# Nanobody replacements against 5-carboxymethyl-2-hydroxymuconate isomerase

An arginine on a helix, flanked by glutamates and a lysine, marks this site on the target, 5-carboxymethyl-2-hydroxymuconate isomerase. The binder is a nanobody, and numbering runs sequentially along each chain rather than by an antibody scheme. Every structure and effect described here comes from computer prediction, not measurement.

Target sequence: MPHLSLEYSANLRGKVDFTELCLKLRDAVLGTGLFEIGAIRVRAFEASAWAVADALPENGFVDMSFRIGKGRSQEEKKRAGEAIFSTATNAMSRLLETQNFALSLEIREIESTLSWKKNAMHDRLRKQ

Starting nanobody: QVQLVESGGGLVQSGDSLRLSCTASGRISDLLFVGWYRQAPGKRRELVADIFNSGTTIYADSVKGRFTISRDNTKDTVYLQMNSLKPEDTAVYYCNAFSLPVPKNYWGKGTQVTVSS

Folding the sequences together gives this model.
């Protein structure tokens, strides 16, 4: 953790570069100063079947779920959420100007006693 | 590249007000956020307040209701209005900003705020 997952409707192919978006979101998470770089993971999942609102074929979505460890204040979590959401809204501003797009973000905290981790990137990145 | 210059620090008495300014050499509307950190001797640097390009503001619990962050895009300047100052607010205050799509953190040199009893 921190892990950011994006789920998106397949009709957004060619409208959003999701690889580039994941890179921008990783940078925004790092820029908060709240998370160590080696722990950051951002990934996108394509929904091959979806129904949004009134079910028009042009309706699309990006839902974001951010999982983090406990111990941060409400204000720190809000900083992270705002950084992620502002980055996403800027990157998808053309979609947000339509009447057929929904964007959301939620933050979830993970119980520390139910989390197992081995991450070799920490050792490599801490030596830089 | 963006340079951040803080001003407005000084020595004041408990209960006084002070306004810090952070002026950017580039457009602040191009920054994801601009904010203020502070560091007292022997303590960790802590977030004080942020303002995001969305207009959303965030405050540390210790300053809520006393400090207000704002921006003036025409002057490329972010302000921190600090009211009801306490000796515990004594610190060096640093302006911090982050840019995208080219990711870069920017830090000012800091300005001293000292609050005497």
């Amino acid at each position: 953790m921190p892990h950011l997952s994006l789920e998106y409707s397949a009709n957004l192919r060619g409208k959003v570069d999701f690889t580039e978006l994941c890179l921008k979101l990783r940078d925004a998470v790092l820029g908060t100063g709240l998370f160590e770089i080696g722990a950051i993971r951002v990934r996108a999942f394509e929904a091959s079947a979806w129904a949004v609102a009134d079910a028009l074929p042009e309706n699309g979505f990006v839902d974001m779920s951010f999982r983090i460890g406990k111990g941060r204040s409400q204000e720190e979590k809000k900083r992270a959420g705002e950084a992620i959401f502002s980055t996403a809204t800027n990157a998808m501003s053309r979609l947000l100007e339509t009447q057929n797009f929904a964007l959301s973000l939620e933050i979830r905290e993970i119980e520390s006693t139910l989390s197992w981790k081995k991450n070799a990137m920490h050792d490599r990145l801490r030596k830089q | 590249q963006v340079q951040l210059v803080e001003s407005g620090g000084g020595l004041v008495q408990s209960g006084d007000s002070l306004r810090l300014s952070c002026t950017a050499s580039g457009r602040i509307s191009d920054l994801l956020f601009v904010g203020w950190y502070r560091q007292a001797p022997g303590k960790r640097r802590e977030l004080v307040a942020d303002i995001f390009n969305s207009g959303t503001t965030i405050y540390a619990d210790s300053v809520k209701g006393r400090f207000t962050i704002s921006r003036d895009n025409t002057k490329d300047t972010v302000y921190l209005q600090m009211n009801s100052l306490k000796p515990e607010d004594t610190a060096v205050y640093y302006c911090n900003a982050f840019s995208l799509p080219v990711p870069k953190n920017y830090w000012g040199k800091g300005t001293q705020v000292t609050v005497s009893s």

In the starting model, the target's Arg79 forms a salt bridge with the binder's Asp50, amid aromatic and aliphatic side chains. Each round makes replacements in the binder and is compared with the running best, initially the starting design.

## Asp33, Thr53, Lys54 and His103

What happens with aspartate in place of Phe33, threonine in place of Asn53, lysine in place of Ser54 and histidine in place of Pro103?

Prediction: Binding is greatly reduced, with no reliable placement of the binder. Originally, Phe33 rests on the target's Gly31 and Arg79, Ser54 hydrogen-bonds to its Glu82, and Pro103 meets its Asp27. Swapping a packing ring for a charge may be costly, but no replacement is isolated.

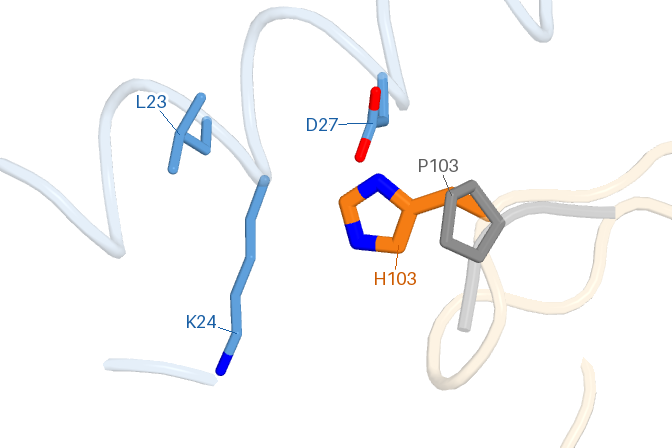
Histidine in place of Pro103, overlaid on the earlier pose near Lys24 and Asp27, with the old side chain gray, the new one orange and target residues blue. Only one of the repeated predictions is pictured each time, with dashes for its possible hydrogen bonds; the description keeps to bonds found in a majority of the models.

## Leu33, Glu50, Met59 and Phe100

How does the binder fare with leucine in place of Phe33, glutamate in place of Asp50, methionine in place of Tyr59 and phenylalanine in place of Leu100?

Prediction: It binds far worse, and its position is uncertain. Glutamate keeps the charge that pairs with the target's Arg79 but reaches farther. Phenylalanine adds bulk where Leu100 meets the target's Thr87. Any of the replacements could be responsible.

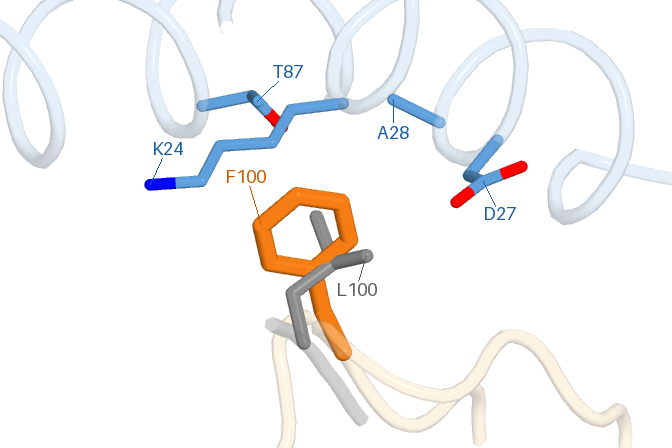
Phenylalanine in place of Leu100, with the target's Asp27, Ala28 and Thr87.

## Ala52, Tyr54, His56 and Glu100

What follows from alanine in place of Phe52, tyrosine in place of Ser54, histidine in place of Thr56 and glutamate in place of Leu100?

Prediction: The set weakens binding severely and leaves no dependable pose. Phe52 normally covers the target's Arg79, Glu82 and Ala83, while Ser54 and Thr56 hydrogen-bond to that glutamate. Losing the ring and both small hydroxyl side chains plausibly dismantles this patch.

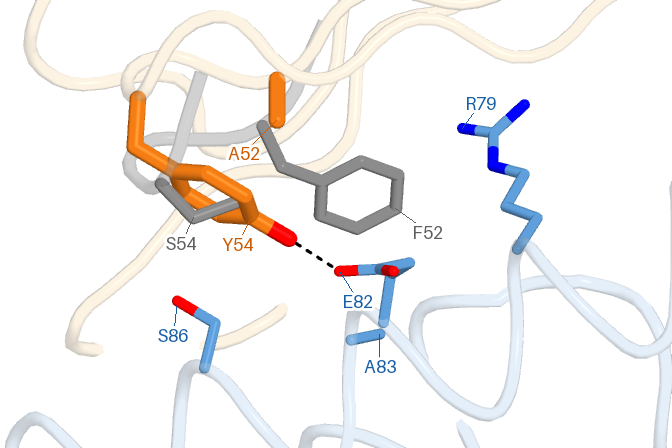
Tyrosine in place of Ser54 and alanine in place of Phe52, with the target's Arg79, Glu82 and Ala83.

## Gln52 and Met105

What about glutamine in place of Phe52 and methionine in place of Asn105?

Prediction: The pair is expected to hurt, and the binder cannot be placed confidently. Asn105 only grazes the target's Gly31, so suspicion falls on Phe52, whose flat face a flexible amide may poorly replace.

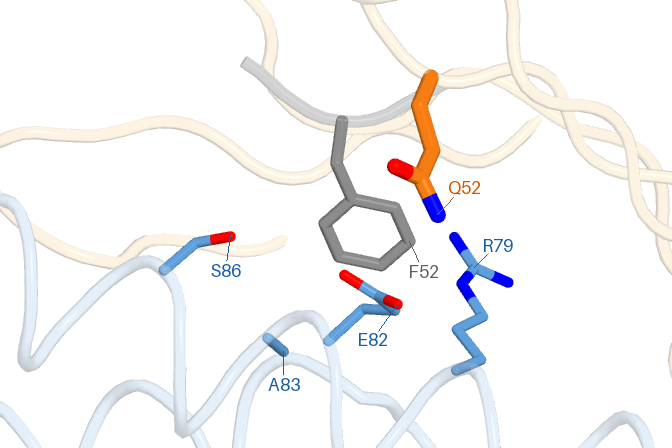
Glutamine in place of Phe52, with the target's Arg79, Glu82 and Ala83.

## Tyr33, Ile50, Trp98 and Leu101

What comes of tyrosine in place of Phe33, isoleucine in place of Asp50, tryptophan in place of Phe98 and leucine in place of Pro101?

Prediction: Affinity falls sharply, with no trustworthy pose. Isoleucine cannot form the salt bridge with the target's Arg79. The larger rings might also crowd its Gly31, where Phe33 and Phe98 both rest. Pro101 has no steady contact to lose.

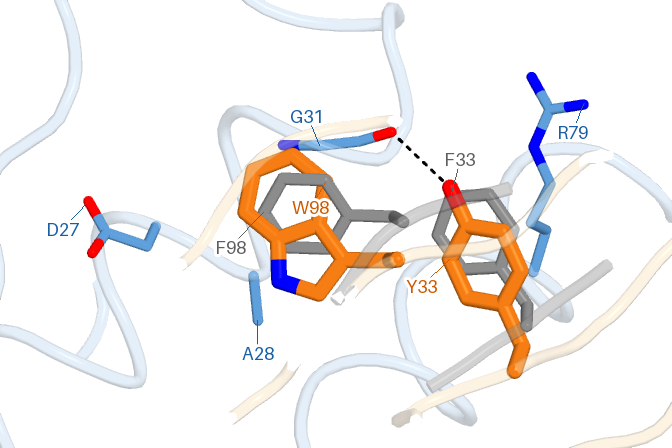
Tryptophan in place of Phe98 and tyrosine in place of Phe33, with the target's Asp27, Gly31 and Arg79.

## Thr32 and Arg58

What is the effect of threonine in place of Leu32 and arginine in place of Ile58?

Prediction: Binding is much weaker, and the arrangement is unresolved. Leu32 ordinarily lies against the target's Ala83 and Ser86, and Ile58 against its Glu75, Lys78 and Arg79. Threonine offers less nonpolar surface, while arginine may be repelled by the basic neighbors.

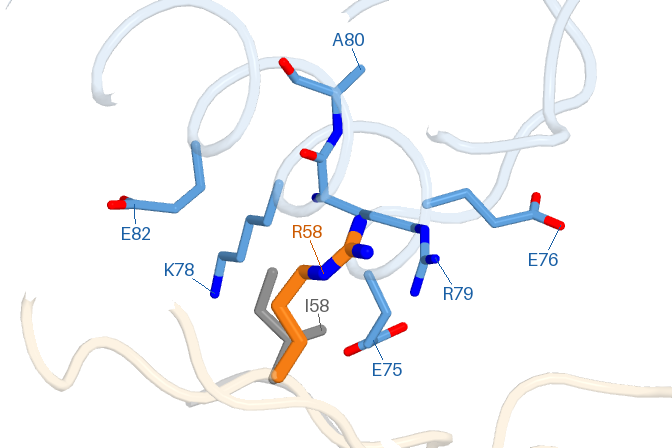
Arginine in place of Ile58, overlaid on the earlier pose near the target's Glu75, Lys78 and Arg79.

## Gly50 and Thr59

How do glycine in place of Asp50 and threonine in place of Tyr59 affect the design?

Prediction: They greatly reduce affinity, and no clear pose emerges. Tyr59 merely brushes the target's Glu75, so removing the charge partner of its Arg79 is the likelier cause, though the two are not separated.

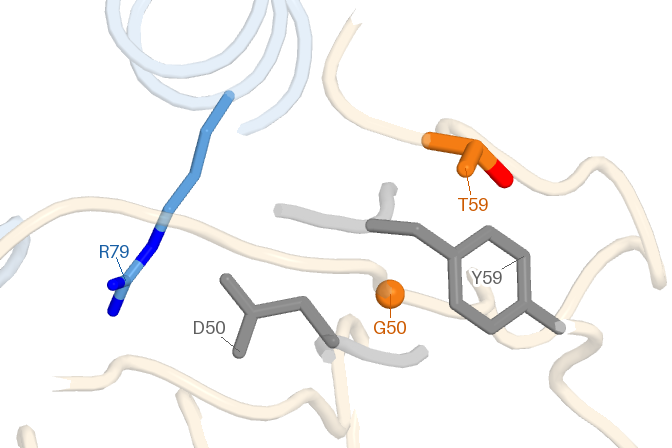
Glycine in place of Asp50 and threonine in place of Tyr59, with the target's Arg79.

## Ser33 and Ser98

What happens with serine in place of both Phe33 and Phe98?

Prediction: The design binds far worse and has no settled position. Lacking a side chain, the target's Gly31 lets both rings lie close to the helix. Serines are probably too small to cover that surface.

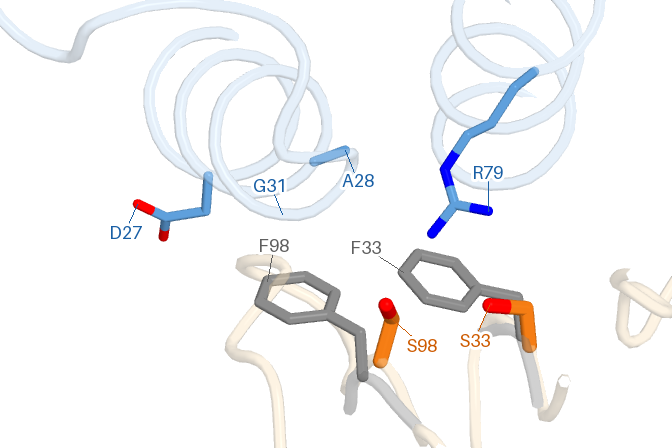
Serine in place of Phe98 and Phe33, overlaid on the earlier pose near the target's Asp27, Gly31 and Arg79.

## Val103

What does valine in place of Pro103 do to the starting design?

Prediction: It weakens binding and leaves the pose in doubt. Proline touches the target's Asp27 and restrains the backbone of the binder's CDR3 loop. Valine is similar in size but allows more movement, which may be unhelpful in this sequence.

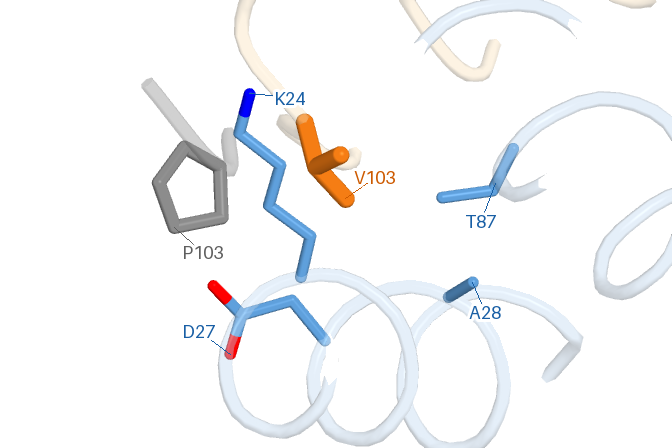
Valine in place of Pro103, with the target's Lys24, Asp27 and Ala28.

## Val58

What changes with valine in place of Ile58?

Prediction: Binding is reduced. The shorter side chain keeps the target's Glu75 and Lys78 but no longer reaches its Arg79, and the binder shifts. Although Leu47 gains contact with the target's Glu75, Lys64 loses its salt bridge there. Phe52 also leaves the target's Ala83, and Phe98 its Asp27. These scattered losses may explain the cost.

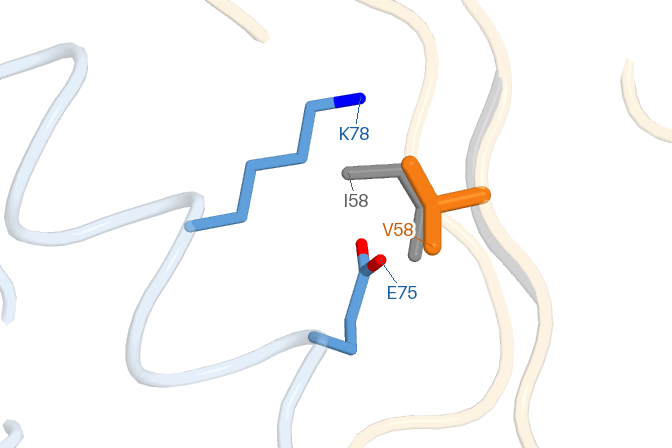
Valine in place of Ile58 by the target's Glu75 and Lys78, with the old binder overlaid on the new pose.

## Arg56

How does arginine in place of Thr56 fare?

Prediction: It is expected to hurt badly, with no credible pose. Threonine both touches and hydrogen-bonds to the target's Glu82. Arginine could in principle pair with that acid, but may be too long for the spot or too near the target's Lys78 and Arg79.

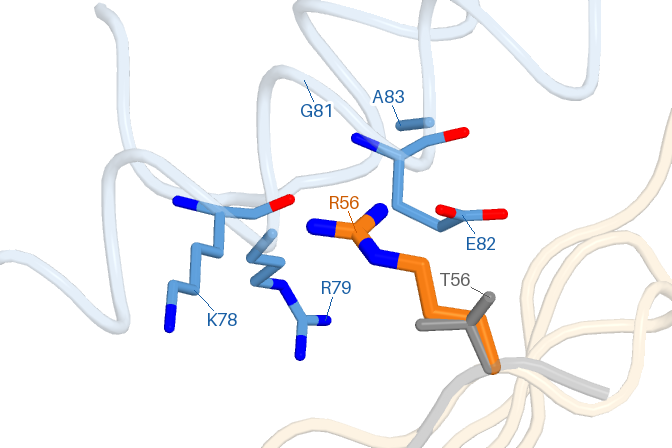
Arginine in place of Thr56, overlaid on the earlier pose near the target's Lys78, Arg79 and Glu82.

## Asp53 and Asn99

What follows from aspartate in place of Asn53 and asparagine in place of Ser99?

Prediction: Binding improves, and this becomes the running best. Asn53 hardly reaches the target's Ser86 and Asn90, whereas Asp53 hydrogen-bonds to both, as suits a carboxylate facing hydroxyl and amide donors. Leu100 gains the target's Asp27 and Ala28, while Lys64 loses its salt bridge with the target's Glu75. Position 99 has no steady contact before or after, but could influence the loop, so the credit belongs to the pair.

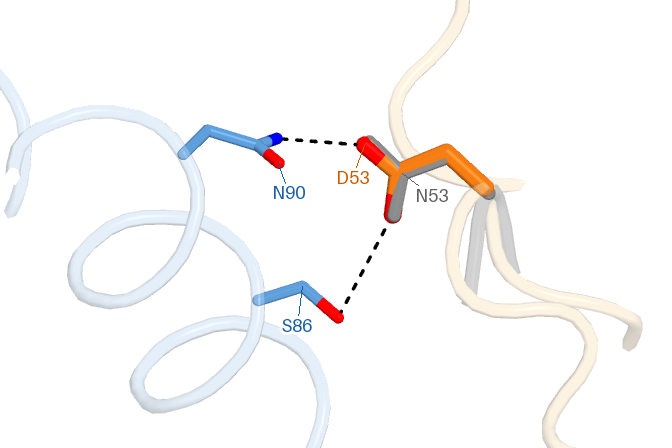
Aspartate in place of Asn53, with the target's Ser86 and Asn90.

## Ile33 and Phe59

What about isoleucine in place of Phe33 and phenylalanine in place of Tyr59?

Prediction: Affinity drops steeply, and the binder's placement is unreliable. Position 59 loses only a hydroxyl. The likelier problem is branched isoleucine failing to reproduce the ring's fit against the target's Gly31 and Arg79.

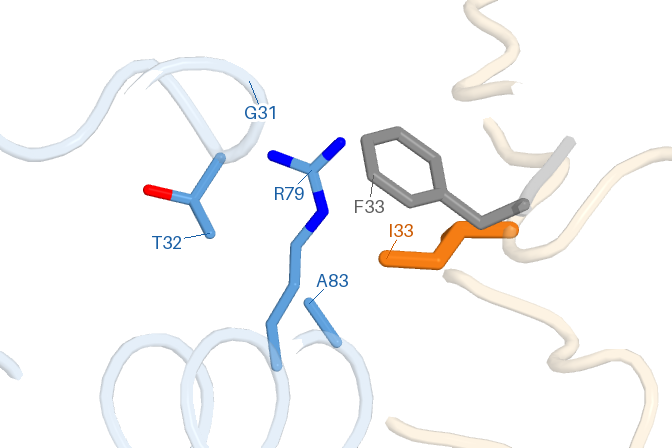
Isoleucine in place of Phe33, with the target's Gly31, Thr32 and Arg79.

## Val103 with Asp53 and Asn99

What does valine in place of Pro103 do now that Asp53 and Asn99 are present?

Prediction: It strengthens binding greatly and joins the running best. Valine touches the target's Asp27 just as proline does, and the contact changes lie elsewhere. Phe33 gains the target's Thr32 and Leu47 its Glu75, while Tyr37's hydrogen bond and Ile58's contact with the target's Arg79 disappear. Like-charge proximity to the target's Glu75 passes from Asp61 to Glu46.

These exchanges do not readily explain the size of the gain. The same replacement is predicted to hurt the starting design, so its effect depends on the surrounding sequence.

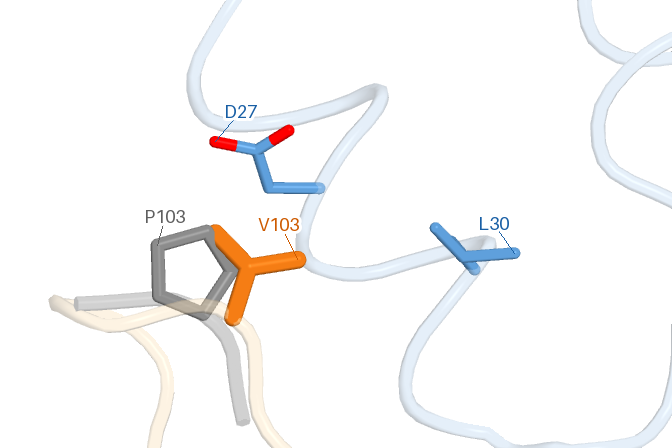
Valine in place of Pro103, with the target's Asp27 and Leu30.

## Phe31, Ser56, Leu57 and Val58

What comes of phenylalanine in place of Leu31, serine in place of Thr56, leucine in place of Thr57 and valine in place of Ile58?

Prediction: Together they enhance affinity, and all enter the running best. Ser56 keeps the hydrogen bond to the target's Glu82 with less packing. Val58 keeps the target's Glu75 and Lys78; shortening it may cost less now that Ile58 already misses the target's Arg79. Binder positions 31 and 57 make no steady contact either way, leaving the gain unexplained.

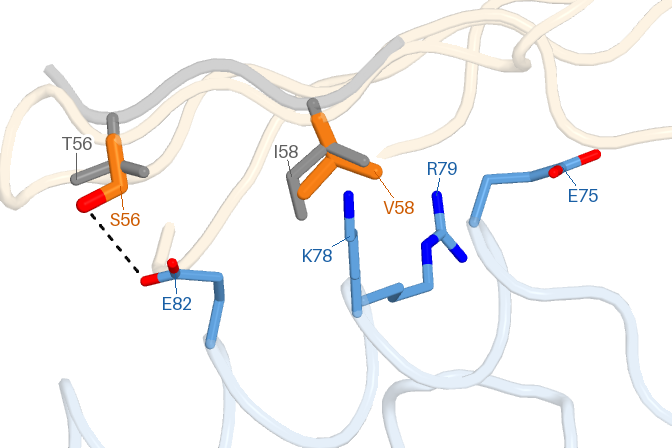
Valine in place of Ile58 and serine in place of Thr56, with the target's Glu75, Lys78 and Glu82.

## Tyr52

What is the effect of tyrosine in place of Phe52?

Prediction: The design binds far worse. Tyrosine still meets the target's Glu82 and Ala83, but trades packing against its Arg79 for a hydrogen bond to that residue's backbone. The hydroxyl may push the ring out of position, costing more than the bond repays.

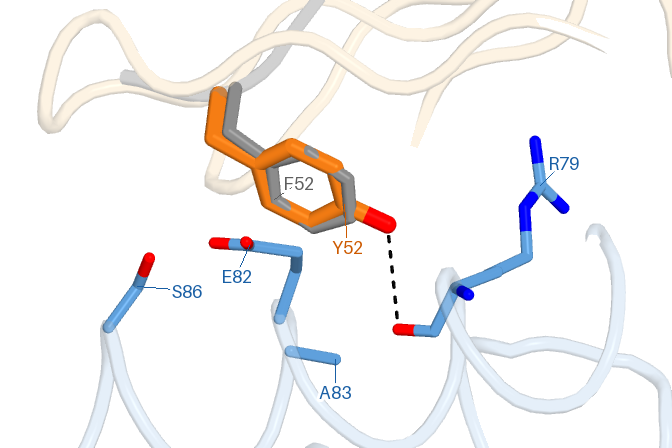
Tyrosine in place of Phe52, with the target's Arg79, Glu82 and Ala83.

## Phe32, Val33, Phe100 and Tyr105

What happens with phenylalanine in place of both Leu32 and Leu100, valine in place of Phe33 and tyrosine in place of Asn105?

Prediction: Binding is greatly reduced, with no convincing pose. New rings may crowd the target's Ala83 and Ala28, where the leucines sit. The Phe33 ring is also gone, as is Asn105, which in the running best hydrogen-bonds to the backbone of the target's Gly31. The individual costs are unknown.

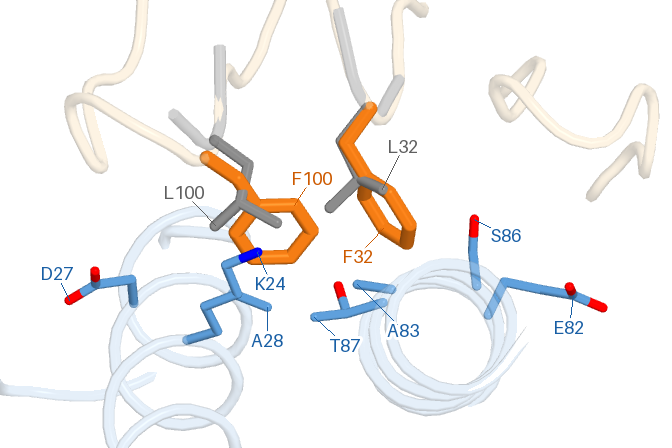
Phenylalanine in place of Leu100 and Leu32, overlaid on the earlier pose near the target's Ala28, Ala83 and Thr87.

## Leu33

What does leucine in place of Phe33 do alone?

Prediction: It weakens binding severely, and the model cannot place the binder with confidence. Phenylalanine spans the target's Gly31, Thr32 and Arg79. Since leucine is also hydrophobic, the ring's size and flat shape appear to matter.

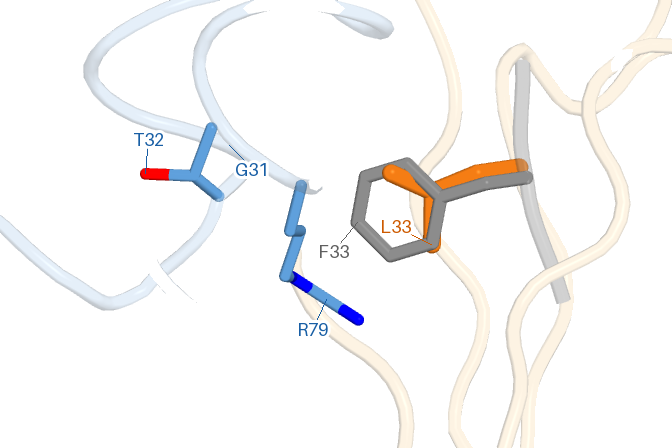
Leucine in place of Phe33, with the target's Gly31, Thr32 and Arg79.

## The overall best design

The overall best carries Phe31, Asp53, Ser56, Leu57, Val58, Asn99 and Val103. It is predicted to bind far better than the starting design, with a confidently modelled interface.

Final nanobody: QVQLVESGGGLVQSGDSLRLSCTASGRISDFLFVGWYRQAPGKRRELVADIFDSGSLVYADSVKGRFTISRDNTKDTVYLQMNSLKPEDTAVYYCNAFNLPVVKNYWGKGTQVTVSS

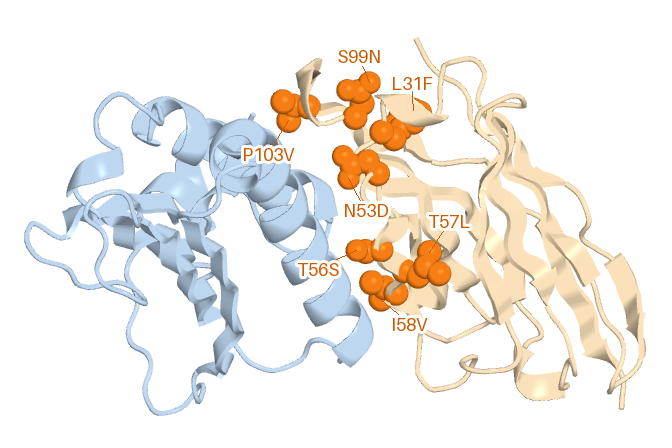
The whole final complex, with the target pale blue, the binder pale orange and side chains that differ from the start as orange spheres.

## What this target wants from a binder

The predictions favor surrounding the target's Arg79 with a short acid, Asp50, and the rings of Phe33 and Phe52, supported by Tyr37, Leu47 and a hydrogen bond from Asn96. Single replacements support both phenylalanines, whereas Asp50 changes only alongside other positions.

Along the same helix, they favor compact polar groups: Asp53 facing the target's Ser86 and Asn90, and a small hydroxyl side chain at binder position 56 facing its Glu82. Aliphatic residues suit binder position 58, against the target's Glu75 and Lys78, and position 32, against its Ala83.

Around the target's Asp27, Ala28 and Gly31, the favored design uses the nonpolar Phe98, Leu100 and Val103, with Asn105 bonding to the target's backbone. Val103 and Val58 are favored only in later backgrounds, each being predicted to hurt the starting design alone.

The predictions argue against leucine at binder position 33, tyrosine at 52 and arginine at 56. Less directly, they discourage losing Asp50, placing a positive charge at 58 or enlarging the side chains at 32, 98 and 100.